# A nanobody against a Serratia DinI family protein

A glutamine sits partway along a helix of this Serratia DinI family protein, with acidic side chains on one side and a neighbouring strand close by. Every structure and outcome here reflects a computed view of the interface, and none is a laboratory measurement.

Target sequence: MNIQIKVDNNLFDNLSEKAREAMLDELQTRVHEVYPASHLTVIAGLNDKTEIVASDFFNDVEAKLTVQEIVDDVILHGHWRNA

Starting nanobody (VHH) sequence: EVQLVESGGGVVQPGGSLRLSCAASGFTFSDLPMYWYRQAAGIERELIARITSDGDTSYVDSVKGRFTISRDNSENTMYLQMNSLRAEDTGLYYCAKWALDEEYIFELIWGQGTLVTVSS

The predicted pose of the binder on its target:
């Protein structure tokens, strides 16, 4: 079970290293609450939109949608913003 | 260079205890969240315990109340105290952290693992 989270590179450009780590930690924690055996990769892309790629799940479409909701919430409201 | 070295694994009877250690070097240990994963034969590694830089912890349900993660920032070491061990806890245990570099891809890195065998 593999998940790639592609986020806008601009999200990362103005963050301290500690804040980047806190965001990565929050993403992993939230995703692993639902998919604890998943392999998570976070990619700072050149796109202005978040993109989720899910593979090797029983239902890849459901996994993609579930992770998309998690990622959107973390970006907007995550505790990493207080790091 | 970044290194994670797990130790403390062994053979133990059901109901027994083990304490695992993760010796870390090559990065600022105190600023980073750290993780324990395990891998049983024939399945993928799974997250079992997590500790933040501030010492907040979380666990998967299967180990809550039995396992305790901790860290000693002065020794650059993370621990996993495993009590009330069961046969299903048998596996290879890894510590992990996020790899940080100048590339645009962020993923976890791990040590070589330490084997825990729970057998009657």
């Amino acid at each position: 079970m593999n998940i790639q989270i592609k986020v806008d590179n601009n999200l990362f450009d103005n963050l301290s290293e500690k804040a980047r780590e806190a965001m990565l930690d929050e993403l992993q924690t939230r995703v692993h609450e639902v998919y604890p055996a998943s392999h998570l990769t976070v990619i700072a892309g050149l796109n202005d939109k978040t993109e989720i790629v899910a593979s090797d799940f029983f239902n890849d479409v459901e996994a993609k949608l579930t992770v998309q909701e998690i990622v959107d919430d973390v970006i907007l409201h995550g505790h990493w913003r207080n790091a | 260079e970044v290194q994670l070295v797990e130790s403390g694994g062994g053979v133990v009877q059901p109901g027994g205890s083990l304490r695992l250690s993760c010796a870390a070097s090559g990065f600022t240990f105190s600023d980073l969240p750290m993780y324990w994963y395990r891998q049983a034969a024939g399945i993928e590694r799974e997250l079992i315990a997590r500790i933040t830089s501030d010492g907040d912890t979380s666990y998967v349900d299967s180990v809550k109340g039995r396992f305790t993660i901790s860290r000693d920032n002065s020794e650059n070491t993370m621990y996993l105290q495993m009590n009330s061990l069961r046969a299903e806890d048998t596996g290879l245990y890894y510590c992990a952290k996020w790899a940080l570099d100048e590339e645009y891809i962020f993923e976890l890195i791990w040590g070589q693992g330490t084997l825990v065998t729970v057998s009657s």

Numbering runs sequentially along each chain and follows no antibody scheme. The glutamine is target Q28, and binder Y35, Y37 and W98 gather around it at the start. Binder R50 forms a salt bridge with target D25, while F106 and Y104 in CDR3 make backbone hydrogen bonds with target V42 and A44. Each variant is built on the best design so far, the incumbent, and compared with it.

## CDR1 and CDR3 across the helix and strand

As a result of L32→Y/Y104→G, predicted affinity increases greatly. In CDR1, Y32 keeps the leucine's contact with target E21 and also reaches E17, with a hydrogen bond. In CDR3, G104 gives up the tyrosine's contacts with target N9 and A44, including the backbone bond, and only grazes V42 and I43. Binder D31 now lies against target K18 and near E17. The two changes arrive together, so neither takes sole credit. This variant becomes the incumbent.

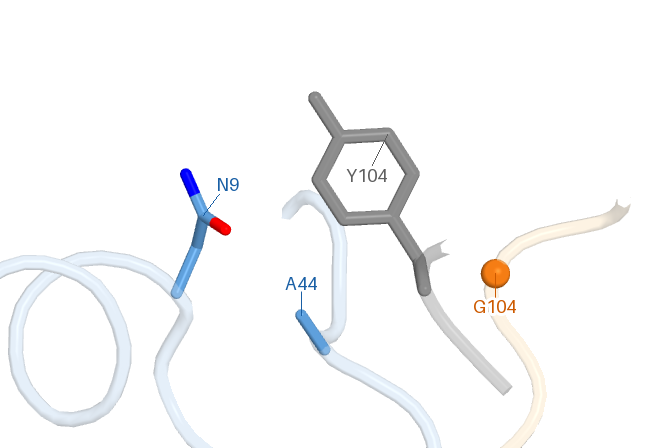
Y104→G beside target N9 and A44, with the old side chain gray, the new one orange and target residues blue. Throughout, dashed lines are the polar contacts of just the one model drawn; the discussion ignores those that don't recur across predictions.

The W98→L variant's modelled affinity seems far lower than the incumbent's. W98 in CDR3 lies against target L24, Q28 and L40 and hydrogen-bonds to Q28. With leucine, no reliable binding arrangement emerges. A smaller aliphatic side chain probably cannot span helix and strand as the indole does, and it has no hydrogen bond donor. W98 stays.

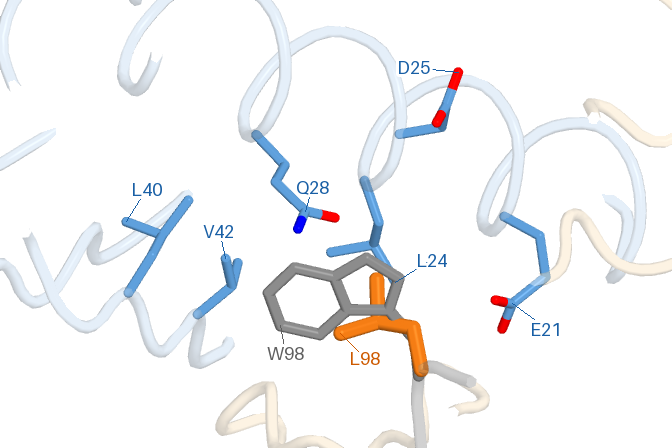
W98→L laid onto the incumbent's pose, among target E21, L24, D25, Q28, L40 and V42.

Grafting Y32→F onto the incumbent loosens its predicted grip on the target. The ring still rests against target E17 and E21, but the hydrogen bond to E17 goes with the hydroxyl, and binder D31 loses contact with target K18. This suggests that the tyrosine's polar tip contributes on this acidic stretch of helix, and Y32 is kept.

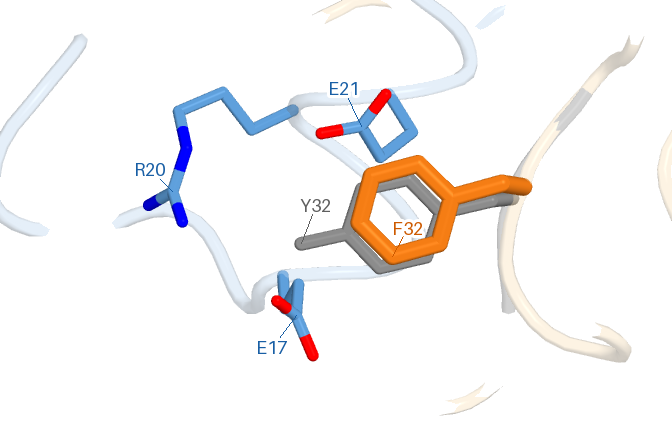
Y32→F beside target E17, R20 and E21.

## The rim at CDR2 and the base of CDR3

S53→G likely disfavors complex formation in the model. S53 in CDR2 only brushes target K18. Glycine makes no lasting contact, and the contact between binder D31 and target K18 again disappears. Extra flexibility in the loop may be the cost, although such a light contact offers little evidence. The serine remains.

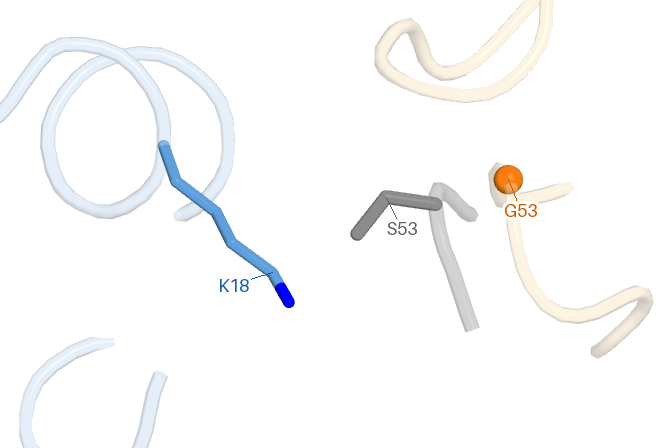
S53→G near target K18.

With L108→H, computed affinity decreases sharply. L108, late in CDR3, makes only glancing contact with target Q28, yet the histidine variant cannot be placed on the target with confidence. That contact does not explain so large a loss. The leucine may support the loop's shape in a way that a polar ring cannot, and it is retained.

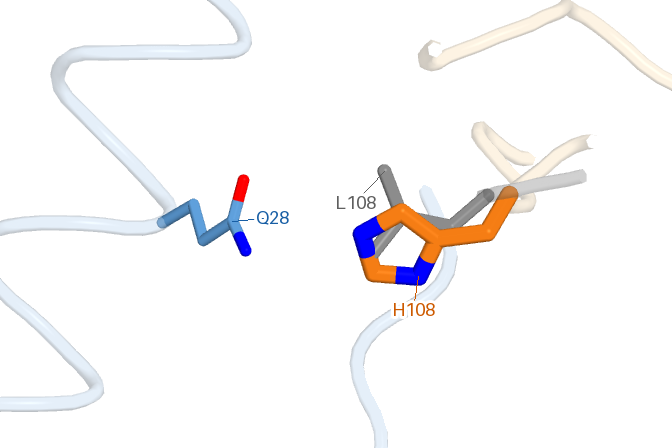
L108→H laid onto the incumbent's pose, near target Q28.

Compared with the incumbent, the T52→R variant appears to have much lower predicted affinity. T52 in CDR2 sits at the very edge of contact with target D25. An arginine could in principle pair with that acid, but the variant has no dependable docking geometry. Binder R50 already engages D25, so another long cation may crowd or repel it. The change is dropped.

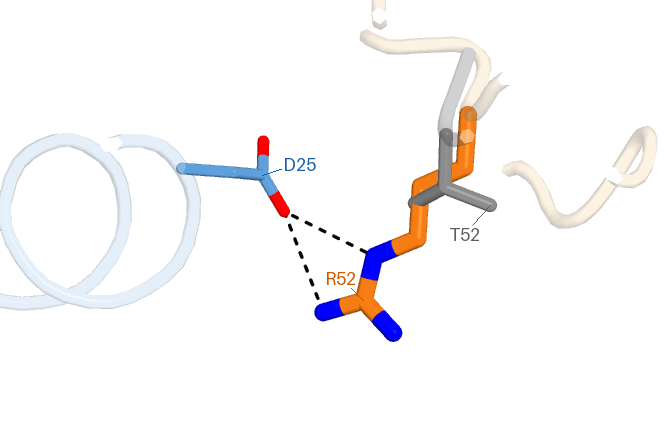
T52→R near target D25.

## Aromatic contacts and their surroundings

Putting F106→Y into the incumbent leaves its modelled grip about the same. Either ring at this CDR3 position nestles against target F12, R20 and L24 and against V42, and the backbone hydrogen bond with V42 persists. The site seems to have room for the hydroxyl without rewarding it. F106 stays.

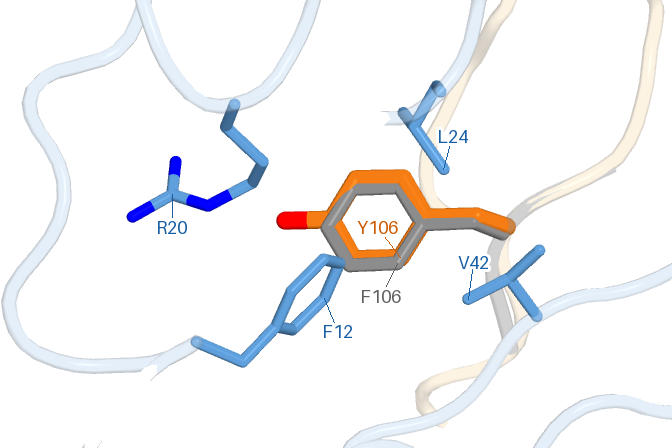
F106→Y among target F12, R20, L24 and V42.

Y35→F is predicted to strongly disfavor complex formation. Binder Y35 hydrogen-bonds to target D25 and Q28 and leans against Q28. Phenylalanine removes only the hydroxyl, yet the nanobody's placement becomes uncertain. A hydroxyl can both donate and accept hydrogen bonds, which probably makes it a good match for this neighbouring acid and amide. Y35 is kept.

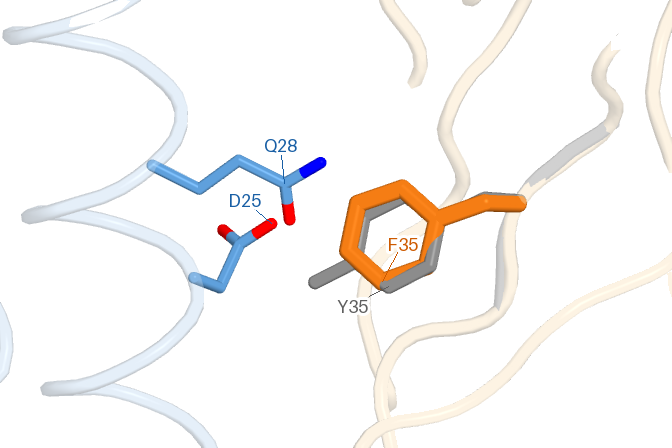
Y35→F laid onto the incumbent's pose, beside target D25 and Q28.

As a result of S53→I, expected affinity falls steeply. Where serine skims target K18, isoleucine leaves the complex without a well-defined arrangement. Since glycine also fares worse, this CDR2 position may need a small polar side chain, with branched bulk tolerated even less than no side chain at all. The incumbent stands.

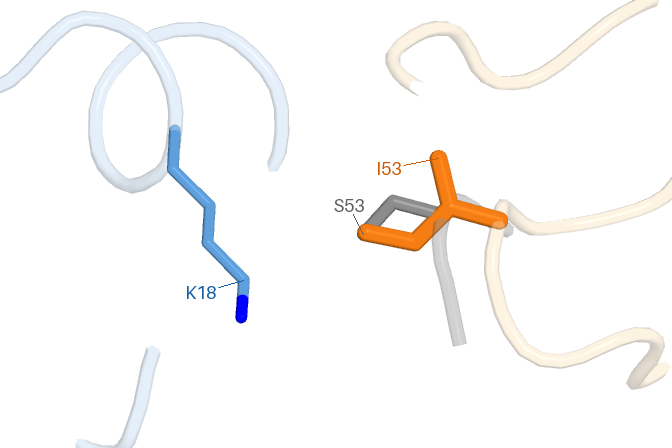
S53→I near target K18.

The D31→R/F106→L variant's computed affinity looks far lower than the incumbent's. Binder D31 lies against target K18, F106 covers the patch around target F12, L24 and V42, and the variant yields no trustworthy complex. Arginine may be repelled by K18, or leucine may underfill the patch, but the effects cannot be separated. Neither change is kept.

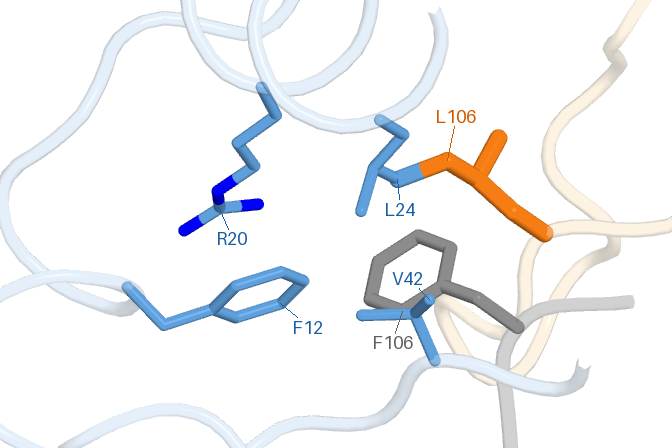
F106→L among target F12, R20, L24 and V42.

## CDR1 along the charged face of the helix

Grafting D31→S onto the incumbent improves its predicted grip. The aspartate touches target K18 but also holds a negative charge close to target E17. Serine keeps the K18 contact and removes the like-charge pairing, so relief of repulsion is the likely reason for the gain. This variant becomes the incumbent, carrying S31 along with Y32 and G104.

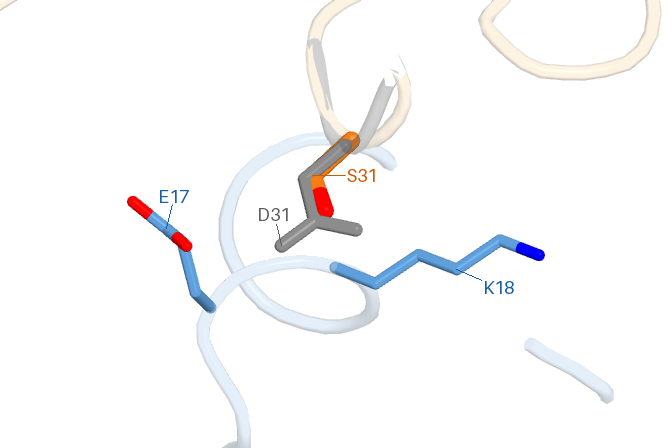
D31→S beside target E17 and K18.

In the model, S31→K/Y35→D heavily disfavors complex formation. No settled binding mode replaces the contact of S31 with target K18 or the hydrogen bonds of Y35 with target D25 and Q28. Each change could bring like charges together, lysine beside K18 and aspartate beside D25, and the second also removes a ring. Their shares of the loss are unknown, and both are dropped.

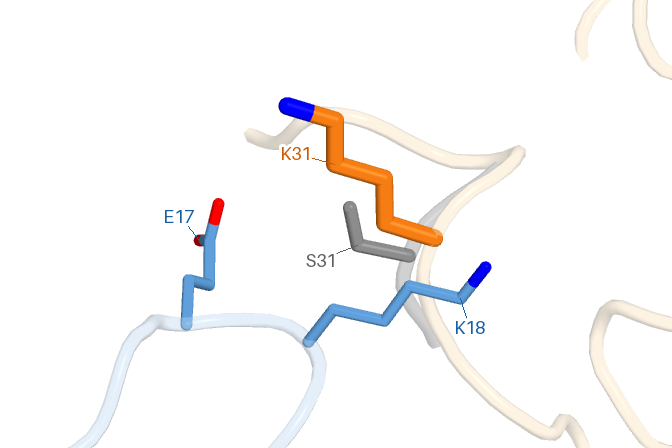
S31→K laid onto the incumbent's pose, beside target E17 and K18.

## CDR3 between strand and helix

Following G104→V, predicted affinity decreases greatly. Binder G104 has only a faint contact with target I43, so lost packing hardly explains why the valine variant finds no convincing position. Glycine may permit a backbone turn or a close approach to the strand that a β-branched residue resists. The starting design does dock with tyrosine here, so size alone is unlikely to be the problem. G104 stays.

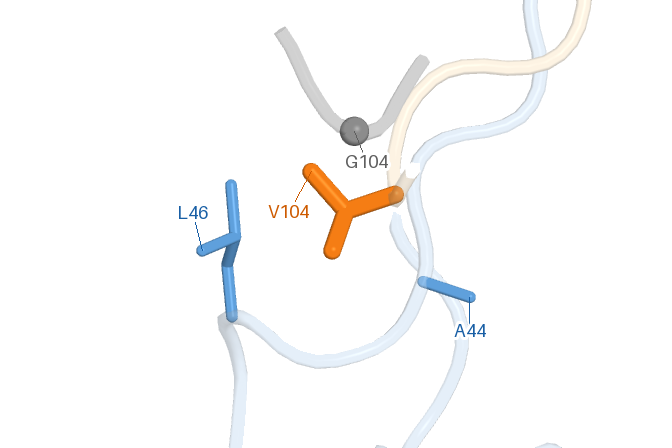
G104→V near target A44 and L46.

Seemingly, the W98→I variant's modelled affinity is far below the incumbent's. The tryptophan's contacts with target L24, Q28 and L40 give way to an unresolved interface. Isoleucine fares as leucine does, which suggests that hydrophobicity is insufficient without the indole's broad face or its hydrogen bond to Q28. The change is discarded.

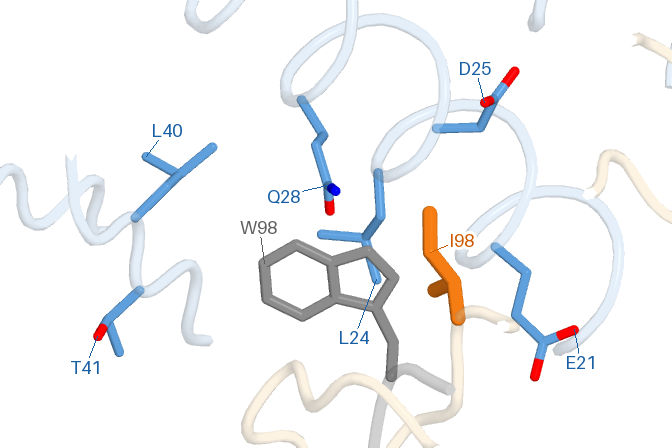
W98→I among target E21, L24, D25, Q28, L40 and T41.

Adding F106→Y to the incumbent, which now carries S31, leaves its computed grip essentially unchanged. The ring keeps the same target neighbours and the backbone bond with V42. This time the tyrosine hydrogen-bonds to target R20, while binder Y32 loses the bond it makes to R20 in the incumbent. The exchange may simply cancel out, and F106 remains.

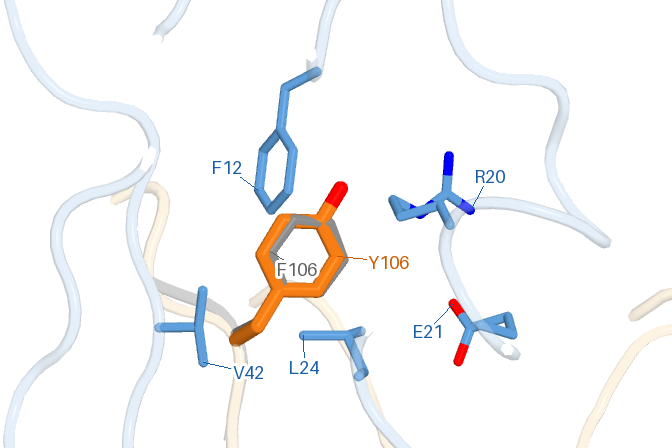
F106→Y among target F12, R20, E21, L24 and V42.

## The loops facing the middle of the helix

S31→G/Y35→E is expected to disfavor complex formation by a wide margin. Glycine removes the side chain next to target K18, glutamate replaces the ring beside target D25 and Q28, and the resulting complex is poorly defined. An acid probably suits D25 badly, and Y35→F already shows that position's sensitivity, but a cost from glycine cannot be excluded. The incumbent is unchanged.

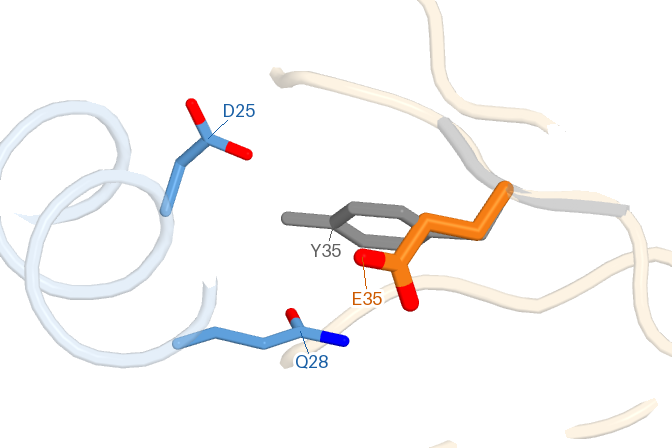
Y35→E laid onto the incumbent's pose, beside target D25 and Q28.

As a result of W98→L, now in the S31 background, predicted affinity again drops sharply. The indole's packing against target L24, Q28 and L40 has no reliable counterpart in the variant. The improvement in CDR1 apparently cannot make up for losing this central ring, so W98 stays.

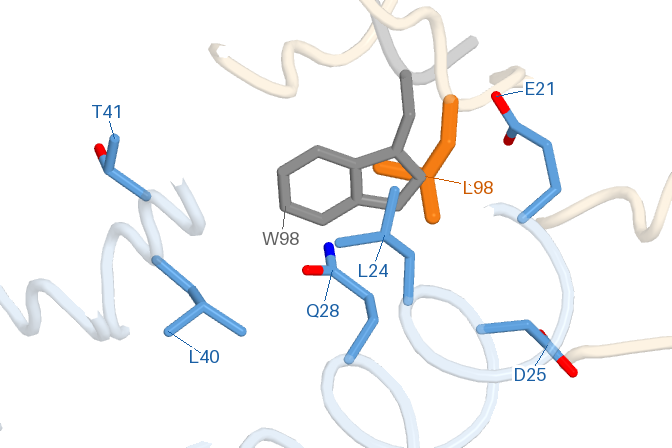
W98→L among target E21, L24, D25, Q28, L40 and T41.

Next to the incumbent, the Y32→E/W98→V variant seems to have far lower computed affinity. Y32 hydrogen-bonds to target E17 and R20 and lies along E21, while W98 bonds to target Q28. Without them, no credible placement is found. Glutamate would face acidic neighbours, and valine is smaller still than the other replacements for W98. Either could account for the loss, and neither is kept.

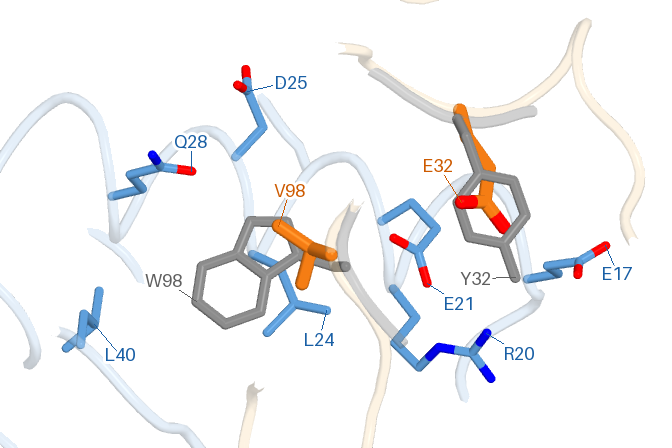
Y32→E/W98→V laid onto the incumbent's pose, with target E17, R20, E21, L24, D25, Q28 and L40.

Grafting L100→R onto the incumbent improves its modelled grip on the target. L100 in CDR3 touches target E21 in the starting design but has no consistent contact in the incumbent, and arginine has none either. The contacts therefore do not explain the gain. Longer-range attraction to the acidic helix is one possibility, and replacing an exposed hydrophobic side chain is another. This variant becomes the incumbent.

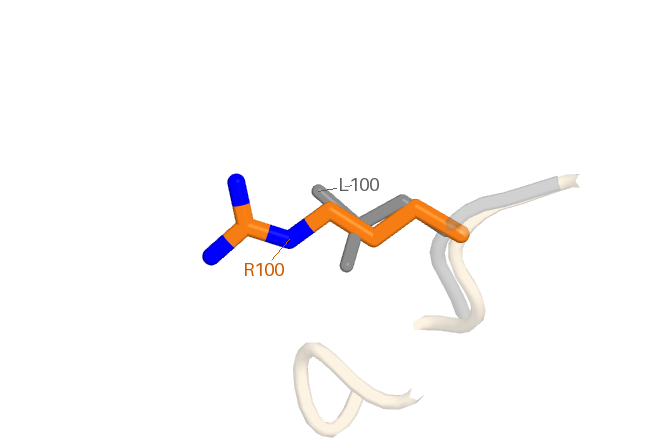
L100→R, with no target residue close enough to be drawn.

## The whole interface

The best design overall carries D31→S/L32→Y/L100→R/Y104→G. It is predicted to bind far better than the start, and its interface is modelled with confidence.

Final sequence: EVQLVESGGGVVQPGGSLRLSCAASGFTFSSYPMYWYRQAAGIERELIARITSDGDTSYVDSVKGRFTISRDNSENTMYLQMNSLRAEDTGLYYCAKWARDEEGIFELIWGQGTLVTVSS

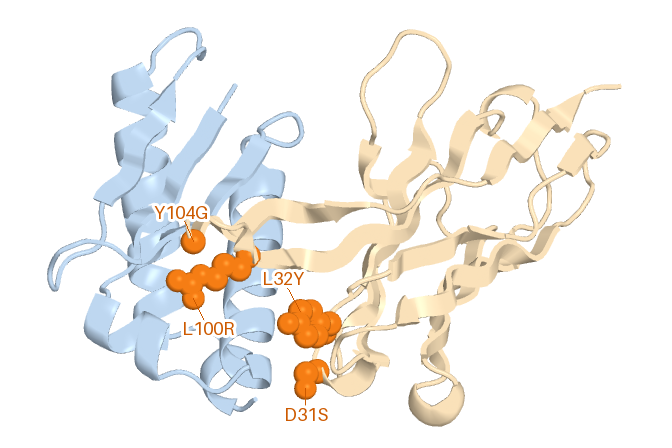
The final complex, with the target pale blue, the binder pale orange and side chains that differ from the start shown as orange spheres.

The predictions favor aromatic side chains that also hydrogen-bond along the target helix. Binder W98 spans target L24, Q28 and L40, Y35 offers its hydroxyl to D25 and Q28, and Y32 offers its own to E17 and R20. Binder position 106 takes phenylalanine or tyrosine over target F12, L24 and V42, with its backbone paired to the strand. Binder Y37 bonds to target Q28, and binder R50 and D54 form salt bridges with target D25 and K18, although no variant tests these positions.

Around that core, the predictions favor a neutral serine at binder position 31 and arginine at 100, while retaining T52, S53, G104 and L108. They argue against aliphatic replacements for W98, removing the hydroxyl from Y32 or Y35, and placing an acid near target E17. They also advise care at the lightly touching rim, where arginine at binder position 52, glycine or isoleucine at 53, valine at 104 and histidine at 108 each weaken predicted binding.